# A nanobody against a staphylococcal MaoC-like protein

The target is a MaoC-like domain-containing protein from Staphylococcus.

Target sequence: MTFNHELVTRYLKLVNDNNPIHNHIVPGQLIVEKAFLICKVNWKSYSIKYRKATIINENVRFDKELENKITVKNDRNEIKIVITKKV

Starting nanobody, numbered sequentially along the chain: QVQLAESGGGLVQAGGSLRLSCAASGRTFTAVVAGWFRQAPGKERDFVAGIGLILGKTYYADSVKGRFTITRDNYKNTLYLQMDSLKPEDTAVYYCKGLYWDEDLEKFYEVWGQGTLVTVSS

Here is the predicted structure of the unmutated complex.
Amino acid sequence: MTFNHELVTRYLKLVNDNNPIHNHIVPGQLIVEKAFLICKVNWKSYSIKYRKATIINENVRFDKELENKITVKNDRNEIKIVITKKV
Amino acid sequence: QVQLAESGGGLVQAGGSLRLSCAASGRTFTAVVAGWFRQAPGKERDFVAGIGLILGKTYYADSVKGRFTITRDNYKNTLYLQMDSLKPEDTAVYYCKGLYWDEDLEKFYEVWGQGTLVTVSS
């Protein structure tokens, strides 16, 4: 799946974020919101590690590993984000 | 398709409080982020508050920080805006807006409510 410019622009308006870096870089929080949605998790406590920026229109996938970890990777298996469930 | 309905608007004296609600209905949705915007007569529609619907992070316009609180109830599919210490400058039509994922089309889309009028008298 991808995060296109139109989606990012609509998201930025809803969070009042005017940082011009998001002309090229997908906001990390948008990706995490989507990851929880797609993986159908409702974790009350978690940590997020941002490893690499995700570029607008870059293809990524969400991998749920065990019951406690989500990774966001591109087509080259580069890890972008790691989300870990906490107790 | 998702439909949004605002309620709770009305006339209130300066210094007073109102609580706005935005109920989502229609096909089961997978919302990412939602928020409140307002439009005073002759002005542009301005951001008021936003919330990540899964992660719960909140965002506020500087003009309402400390006075307004956005919350959500994911069980009821309802977004709230608690407005305290209201000023005449807060008079506007308040709109809720959500950014939704359509699983069947694999696309994001925006939905606006119809608006609810808040009038703050001096």

Nothing here was measured: every structure and every effect on binding is a model's prediction.

## The loops along the target's helices

The Thr30Ser, Val32Leu, Tyr59Leu form of the binder is predicted to grip the target far less tightly than the starting design, our first reference. In the reference, these positions rest against the target's Leu37, Glu33 and Val15, respectively. The mutant cannot be placed reliably on the target, so its new contacts are unknown.

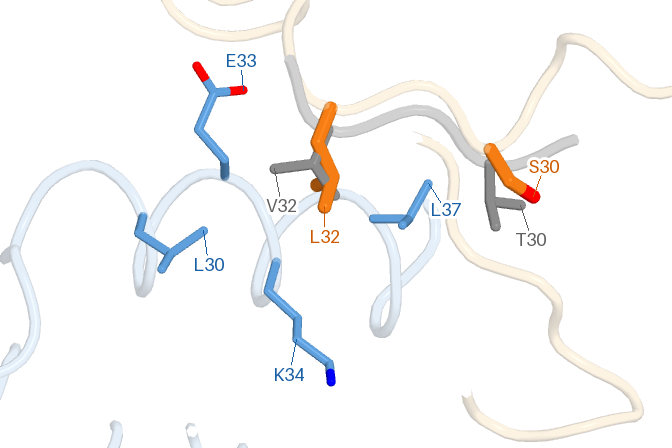
Val32Leu and Thr30Ser near the target's Leu30, Glu33, Lys34 and Leu37, with old side chains gray, new ones orange and target residues blue. Dashes in these pictures mark polar contacts in a single prediction; the discussion ignores those that don't recur across predictions.

Carrying Gly50Ser, Gly56Leu and Phe108Leu, the binder is probably much weaker than the reference. The glycines only graze the target's Leu14 and Glu33, while Phe108 lies against its Leu7 and Lys34. No dependable pose emerges. Glycine allows backbone shapes that other residues resist, so replacing it may distort CDR2, though the loss of the ring could also matter.

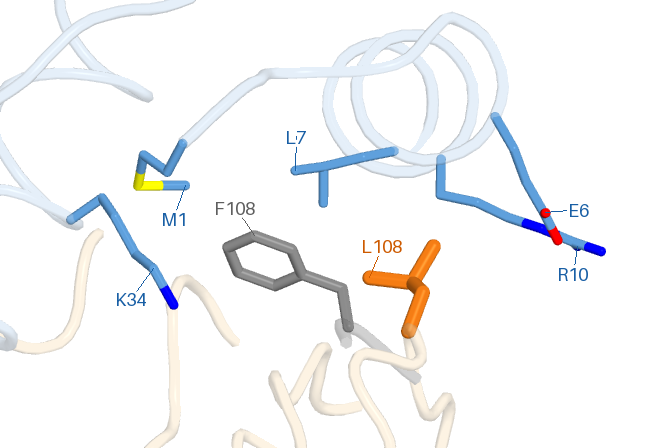
Phe108Leu beside the target's Leu7, Arg10 and Lys34.

Our model suggests that Leu55Asp with Trp101Phe severely hinders recognition of the target. Leu55 in CDR2 nestles among the target's Val32, Glu33, Phe36 and Tyr46, and Trp101 in CDR3 covers its Lys34, Leu37 and Ile38. The mutant's position is uncertain, but a carboxylate in a largely hydrophobic pocket, next to a glutamate, is a plausible liability.

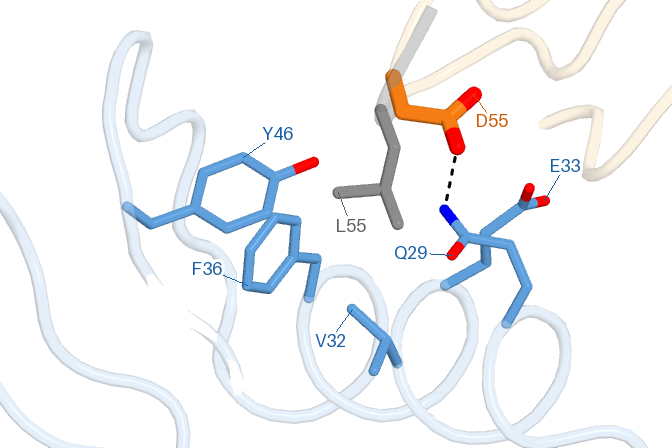
Leu55Asp among the target's Val32, Glu33, Phe36 and Tyr46.

With Leu55Tyr and Trp101Arg, predicted binding weakens sharply. The same two sites are involved, and again the complex is unresolved. Tyrosine may be too bulky for leucine's pocket, and arginine would bring positive charge near the target's Lys34. Either could be responsible.

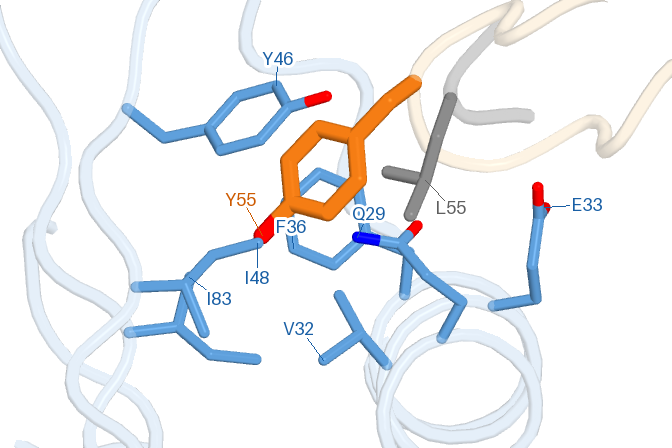
Leu55Tyr, overlaid on the reference pose, with the target's Val32, Glu33, Phe36 and Tyr46.

The Val33Pro, Gly35Asn, Tyr109Trp form is expected to hold the target far more loosely. The binder's Val33 sits against the target's Tyr11 and Leu14, while Gly35 and Tyr109 just brush Leu14 and Arg10. The new arrangement is unclear. Proline removes a backbone hydrogen-bond donor and could disturb the strand leading out of CDR1.

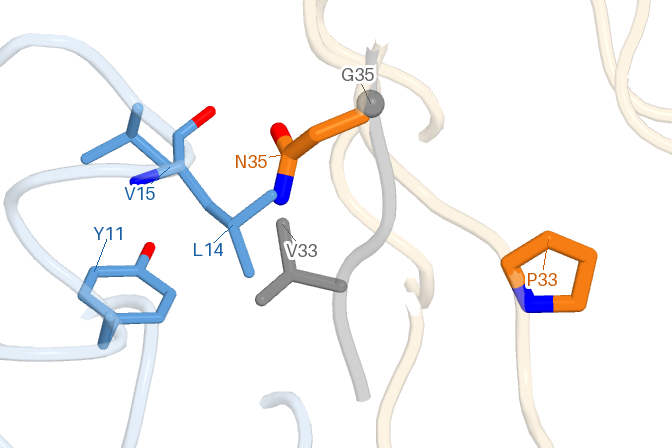
Val33Pro and Gly35Asn, overlaid on the reference pose, near the target's Tyr11, Leu14 and Val15.

Carrying Ala34Thr, Leu55Ile and Leu99Tyr, the binder is probably far weaker. Ala34 hardly reaches the target's Leu14, but Leu55 occupies its pocket and Leu99 fits against the target's Leu7, Arg10 and Tyr11. There is no trustworthy pose to inspect. Isoleucine branches closer to the backbone than leucine and tyrosine is larger, so shape may matter at either site.

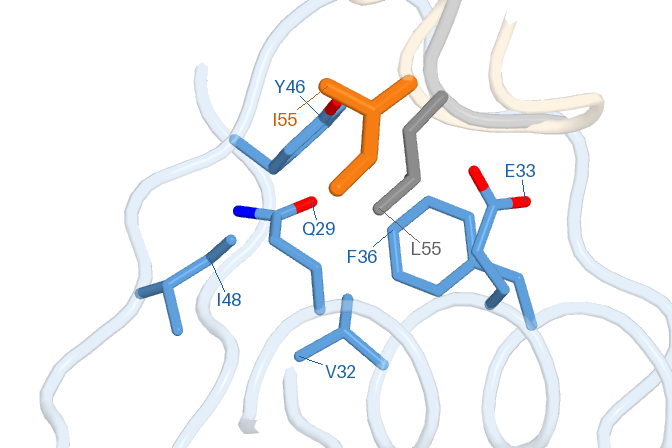
Leu55Ile, overlaid on the reference pose, with the target's Val32, Glu33, Phe36 and Tyr46.

Our model suggests that Lys57Asn with Trp101Tyr leaves recognition about the same, so neither is kept. Lys57 has no consistent partner, and Asn57 only skims the target's Gln29. Tyr101 meets the target's Lys34, Leu37 and Ile38 just as tryptophan does, suggesting that a smaller aromatic ring can serve here.

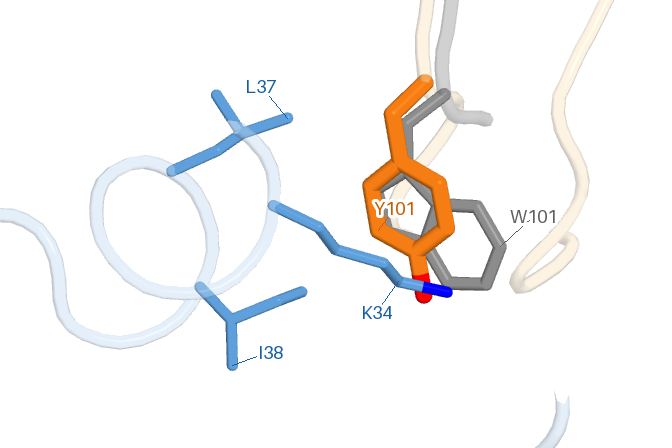
Trp101Tyr against the target's Lys34, Leu37 and Ile38.

## CDR2 and its neighbors

With Ile54Glu, Gly56Ala and Lys97Arg, computed binding weakens. Glu54 retains the backbone hydrogen bond to the target's Glu33 and the contact with Phe36, but loses isoleucine's packing against Glu33 and Leu37. Ala56 loses glycine's faint touch on Glu33, while Arg97 still meets the target's Leu14. Elsewhere, Trp101 leaves the target's Ile38 and Phe108 reaches its Met1. Repulsion between Glu54 and Glu33 may contribute.

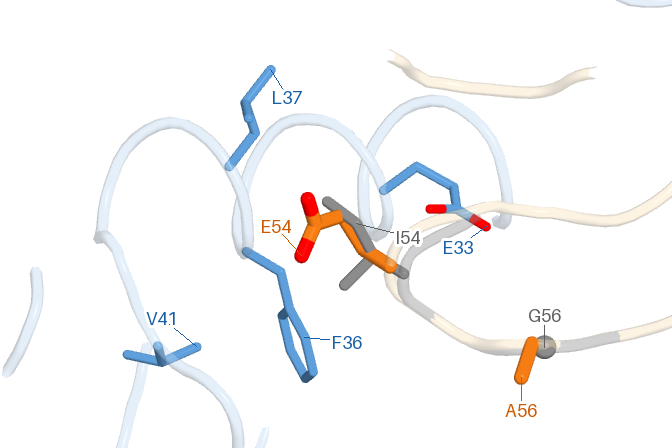
Ile54Glu and Gly56Ala near the target's Glu33, Phe36 and Leu37.

The Leu55Val, Tyr59Thr form is predicted to grip much less tightly. Val55 makes backbone hydrogen bonds with the target's Glu33 and Tyr46 but no longer reaches its Val32 or Phe36. Thr59 stays against the target's Val15 and adds a hydrogen bond to its backbone, and the binder's Phe47 gains contact there too. The added bonds may not repay an underfilled pocket.

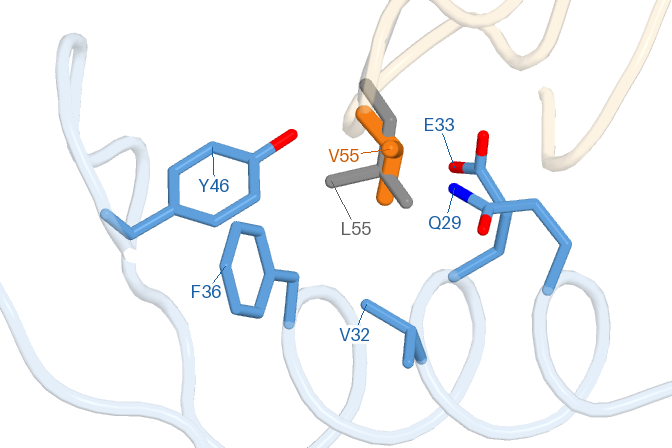
Leu55Val with the target's Val32, Glu33, Phe36 and Tyr46.

## CDR1 and CDR3 on the helical face

Carrying Val33Lys, Gly98Asp and Leu99Ile, the binder is probably a far weaker partner. In the reference, these residues line the target's Leu7, Arg10, Tyr11 and Leu14, with Gly98 only in glancing contact. The model cannot settle on a complex. Charges beside this mostly nonpolar patch could be costly, because burying them strips away their water.

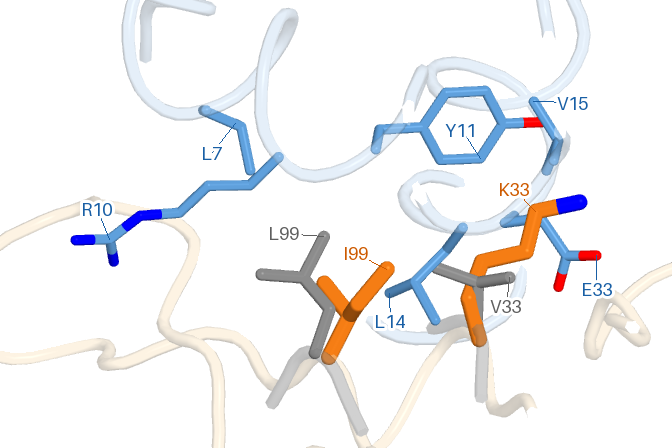
Val33Lys and Leu99Ile, overlaid on the reference pose, near the target's Leu7, Arg10, Tyr11 and Leu14.

Our model suggests that Ala34Met with Glu110Asp makes little difference to recognition, and the reference stands. Met34, like alanine, scarcely meets the target's Leu14. Asp110 preserves both the packing and the salt bridge with the target's Arg10, so the acid's charge seems to matter more than its length.

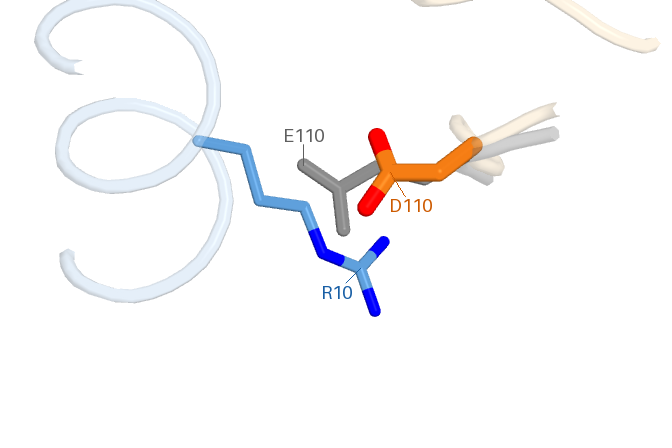
Glu110Asp beside the target's Arg10.

With Thr30Arg and Phe108Asp, predicted binding improves, and this mutant becomes the reference. Arg30 keeps threonine's contact with the target's Leu37. Asp108 still touches the target's Leu7 and replaces the ring's packing against Lys34 with a salt bridge. The binder's Val32 shifts from Glu33 to Leu37, which Trp101 leaves. The new charge pair is a plausible source of the gain, but neither mutation is tested alone.

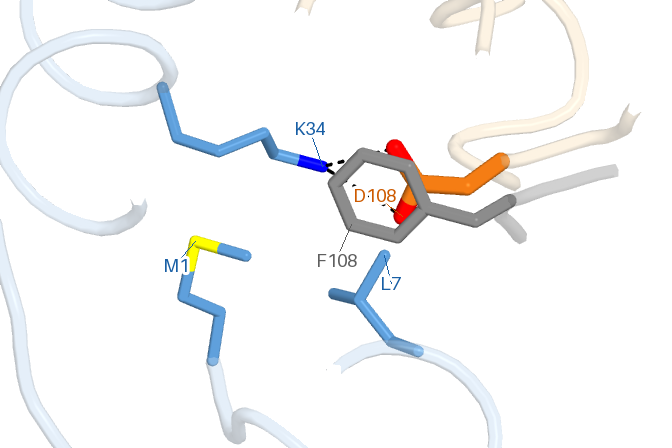
Phe108Asp with the target's Met1, Leu7 and Lys34.

## Around the target's Glu33, Lys34 and Leu37

The Ala34Met, Trp101Tyr form is expected to grip about as tightly as the new reference, and it is not adopted. Met34 remains at the fringe of the target's Leu14. Tyr101 keeps tryptophan's contacts with the target's Lys34 and Ile38 and picks up Leu37, which the binder's Val32 gives up. This looks like an even trade.

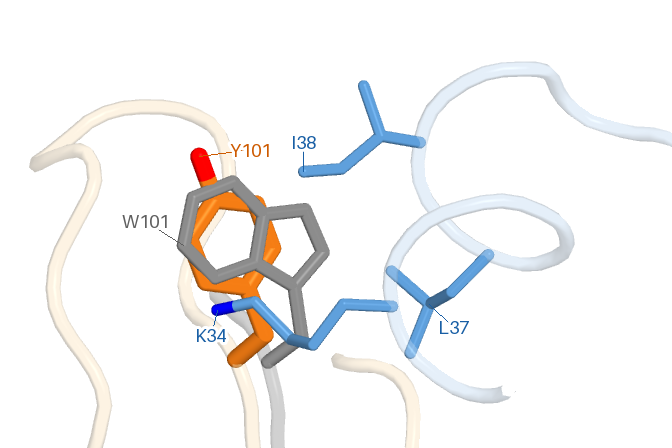
Trp101Tyr alongside the target's Lys34, Leu37 and Ile38.

Carrying Ala34Met, Ile54His and Trp101Tyr, the binder is probably stronger than the reference, and it takes over that role. Only Ile54His separates it from the previous mutant, so histidine earns the credit in this background. His54 keeps the backbone bond to the target's Glu33 and the contact with Phe36, but no longer packs against Glu33. The binder's Leu53 gains a backbone bond to Glu33, and Leu55 gains contact with Phe36, so CDR2 may be better seated.

Meanwhile, Met34 stays peripheral, Tyr101 rests on the target's Leu37 instead of Lys34 and Ile38, and the binder's Val32 leaves Leu37. The gain comes even though Arg30 now approaches the like charge of the target's Lys40.

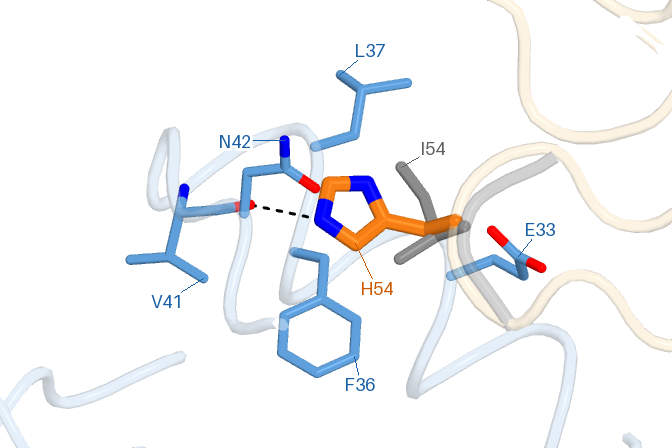
Ile54His near the target's Glu33, Phe36 and Leu37.

Our model suggests that Gly52Asn with Asp108Asn leaves recognition essentially unchanged, and the reference stays. Where glycine grazes the target's Glu33, Asn52 presses against it and hydrogen-bonds to Tyr11. Asn108 stays on the target's Leu7, swaps the Lys34 salt bridge for a hydrogen bond, and adds a backbone bond with Arg10. The binder's Val32 and His54 gain packing, while Leu55 loses Phe36 and Tyr101 loses Leu37. The salt bridge appears replaceable, at least alongside Asn52.

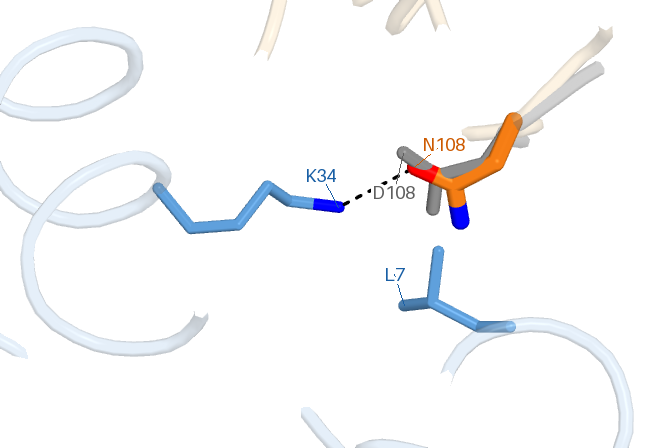
Asp108Asn beside the target's Leu7 and Lys34.

With Met34Trp, Tyr59Gln and Asp108Tyr, modelled binding weakens greatly. In the reference, Tyr59 touches the target's Val15 and hydrogen-bonds to Gln29, Asp108 pairs with Lys34, and Met34 just reaches Leu14. The mutant has no reliable placement. Lost interactions or crowding by tryptophan could each explain the drop.

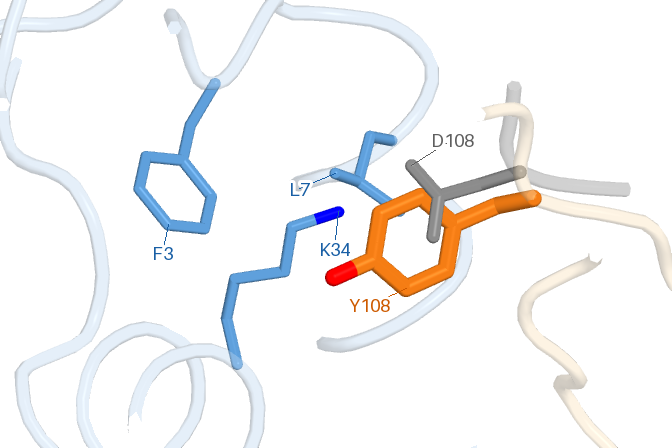
Asp108Tyr with the target's Phe3, Leu7 and Lys34.

The Leu55Asn, Tyr109Glu form is predicted to grip far less tightly. Asn55 keeps the backbone bond to the target's Glu33 and hydrogen-bonds to Gln29, but forfeits leucine's packing against Gln29, Val32, Glu33, Phe36 and Tyr46. Glu109 loses tyrosine's slight contact with the target's Arg10. Tyr59 also lets go of Gln29 and Tyr101 of Leu37, while Arg30 moves away from Lys40. Losing the hydrophobic fit at position 55 is the likeliest cause.

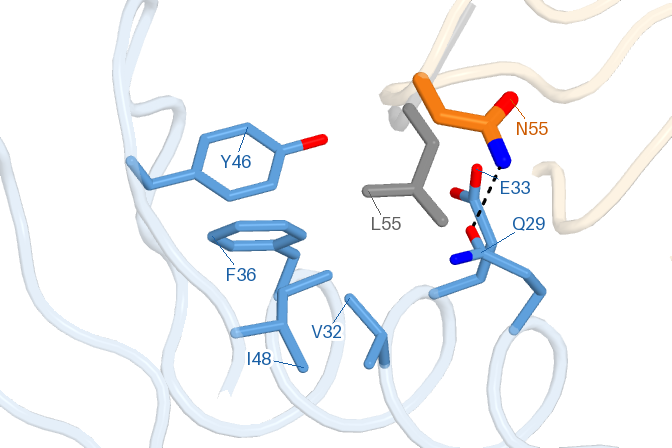
Leu55Asn among the target's Gln29, Val32, Glu33, Phe36 and Tyr46.

## The whole interface

The best design carries Thr30Arg, Ala34Met, Ile54His, Trp101Tyr and Phe108Asp. It has a confidently modelled interface and is predicted to bind far better than the starting nanobody.

Final sequence: QVQLAESGGGLVQAGGSLRLSCAASGRTFRAVVMGWFRQAPGKERDFVAGIGLHLGKTYYADSVKGRFTITRDNYKNTLYLQMDSLKPEDTAVYYCKGLYYDEDLEKDYEVWGQGTLVTVSS

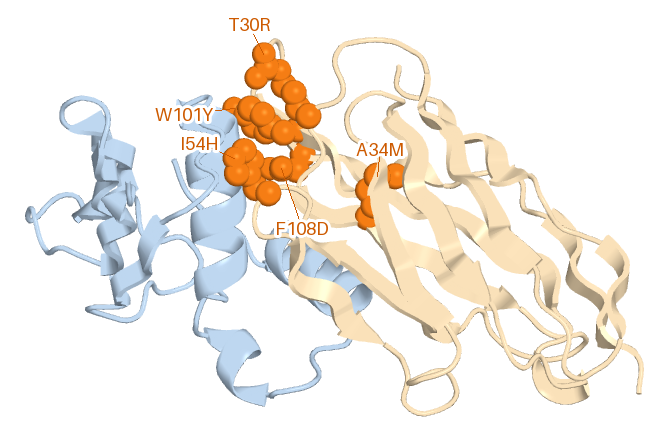
The final complex, with the target pale blue, the binder pale orange and the mutated side chains as orange spheres.

The predictions favor leucine at binder position 55, filling the pocket around the target's Val32, Phe36 and Tyr46. Every mutant replacing it fares far worse, although each also carries other mutations. Beside it, they favor histidine at 54, with the backbone of residues 53 to 55 bonding to the target's Glu33.

Along the target's Leu7, Tyr11, Leu14 and Val15, the favored design keeps the binder's Val33, Phe37, Phe47, Tyr59 and Leu99, all offering nonpolar surface, with Lys97 also against Leu14. Near the target's Leu37, Arg30 is accommodated, and either tryptophan or tyrosine serves at 101.

The target's basic residues are met by acids: glutamate or aspartate at 110 for Arg10, aspartate at 108 for Lys34, and the unmutated Glu103 for Lys40. Asparagine at 108 is also tolerated when paired with Asn52.

The predictions argue against shrinking, enlarging or adding polarity to position 55, placing an acid at 54 beside the target's Glu33, and introducing charge or proline near its Tyr11 and Leu14. These cautions come from combined mutations, so no single substitution is proven to be the cause.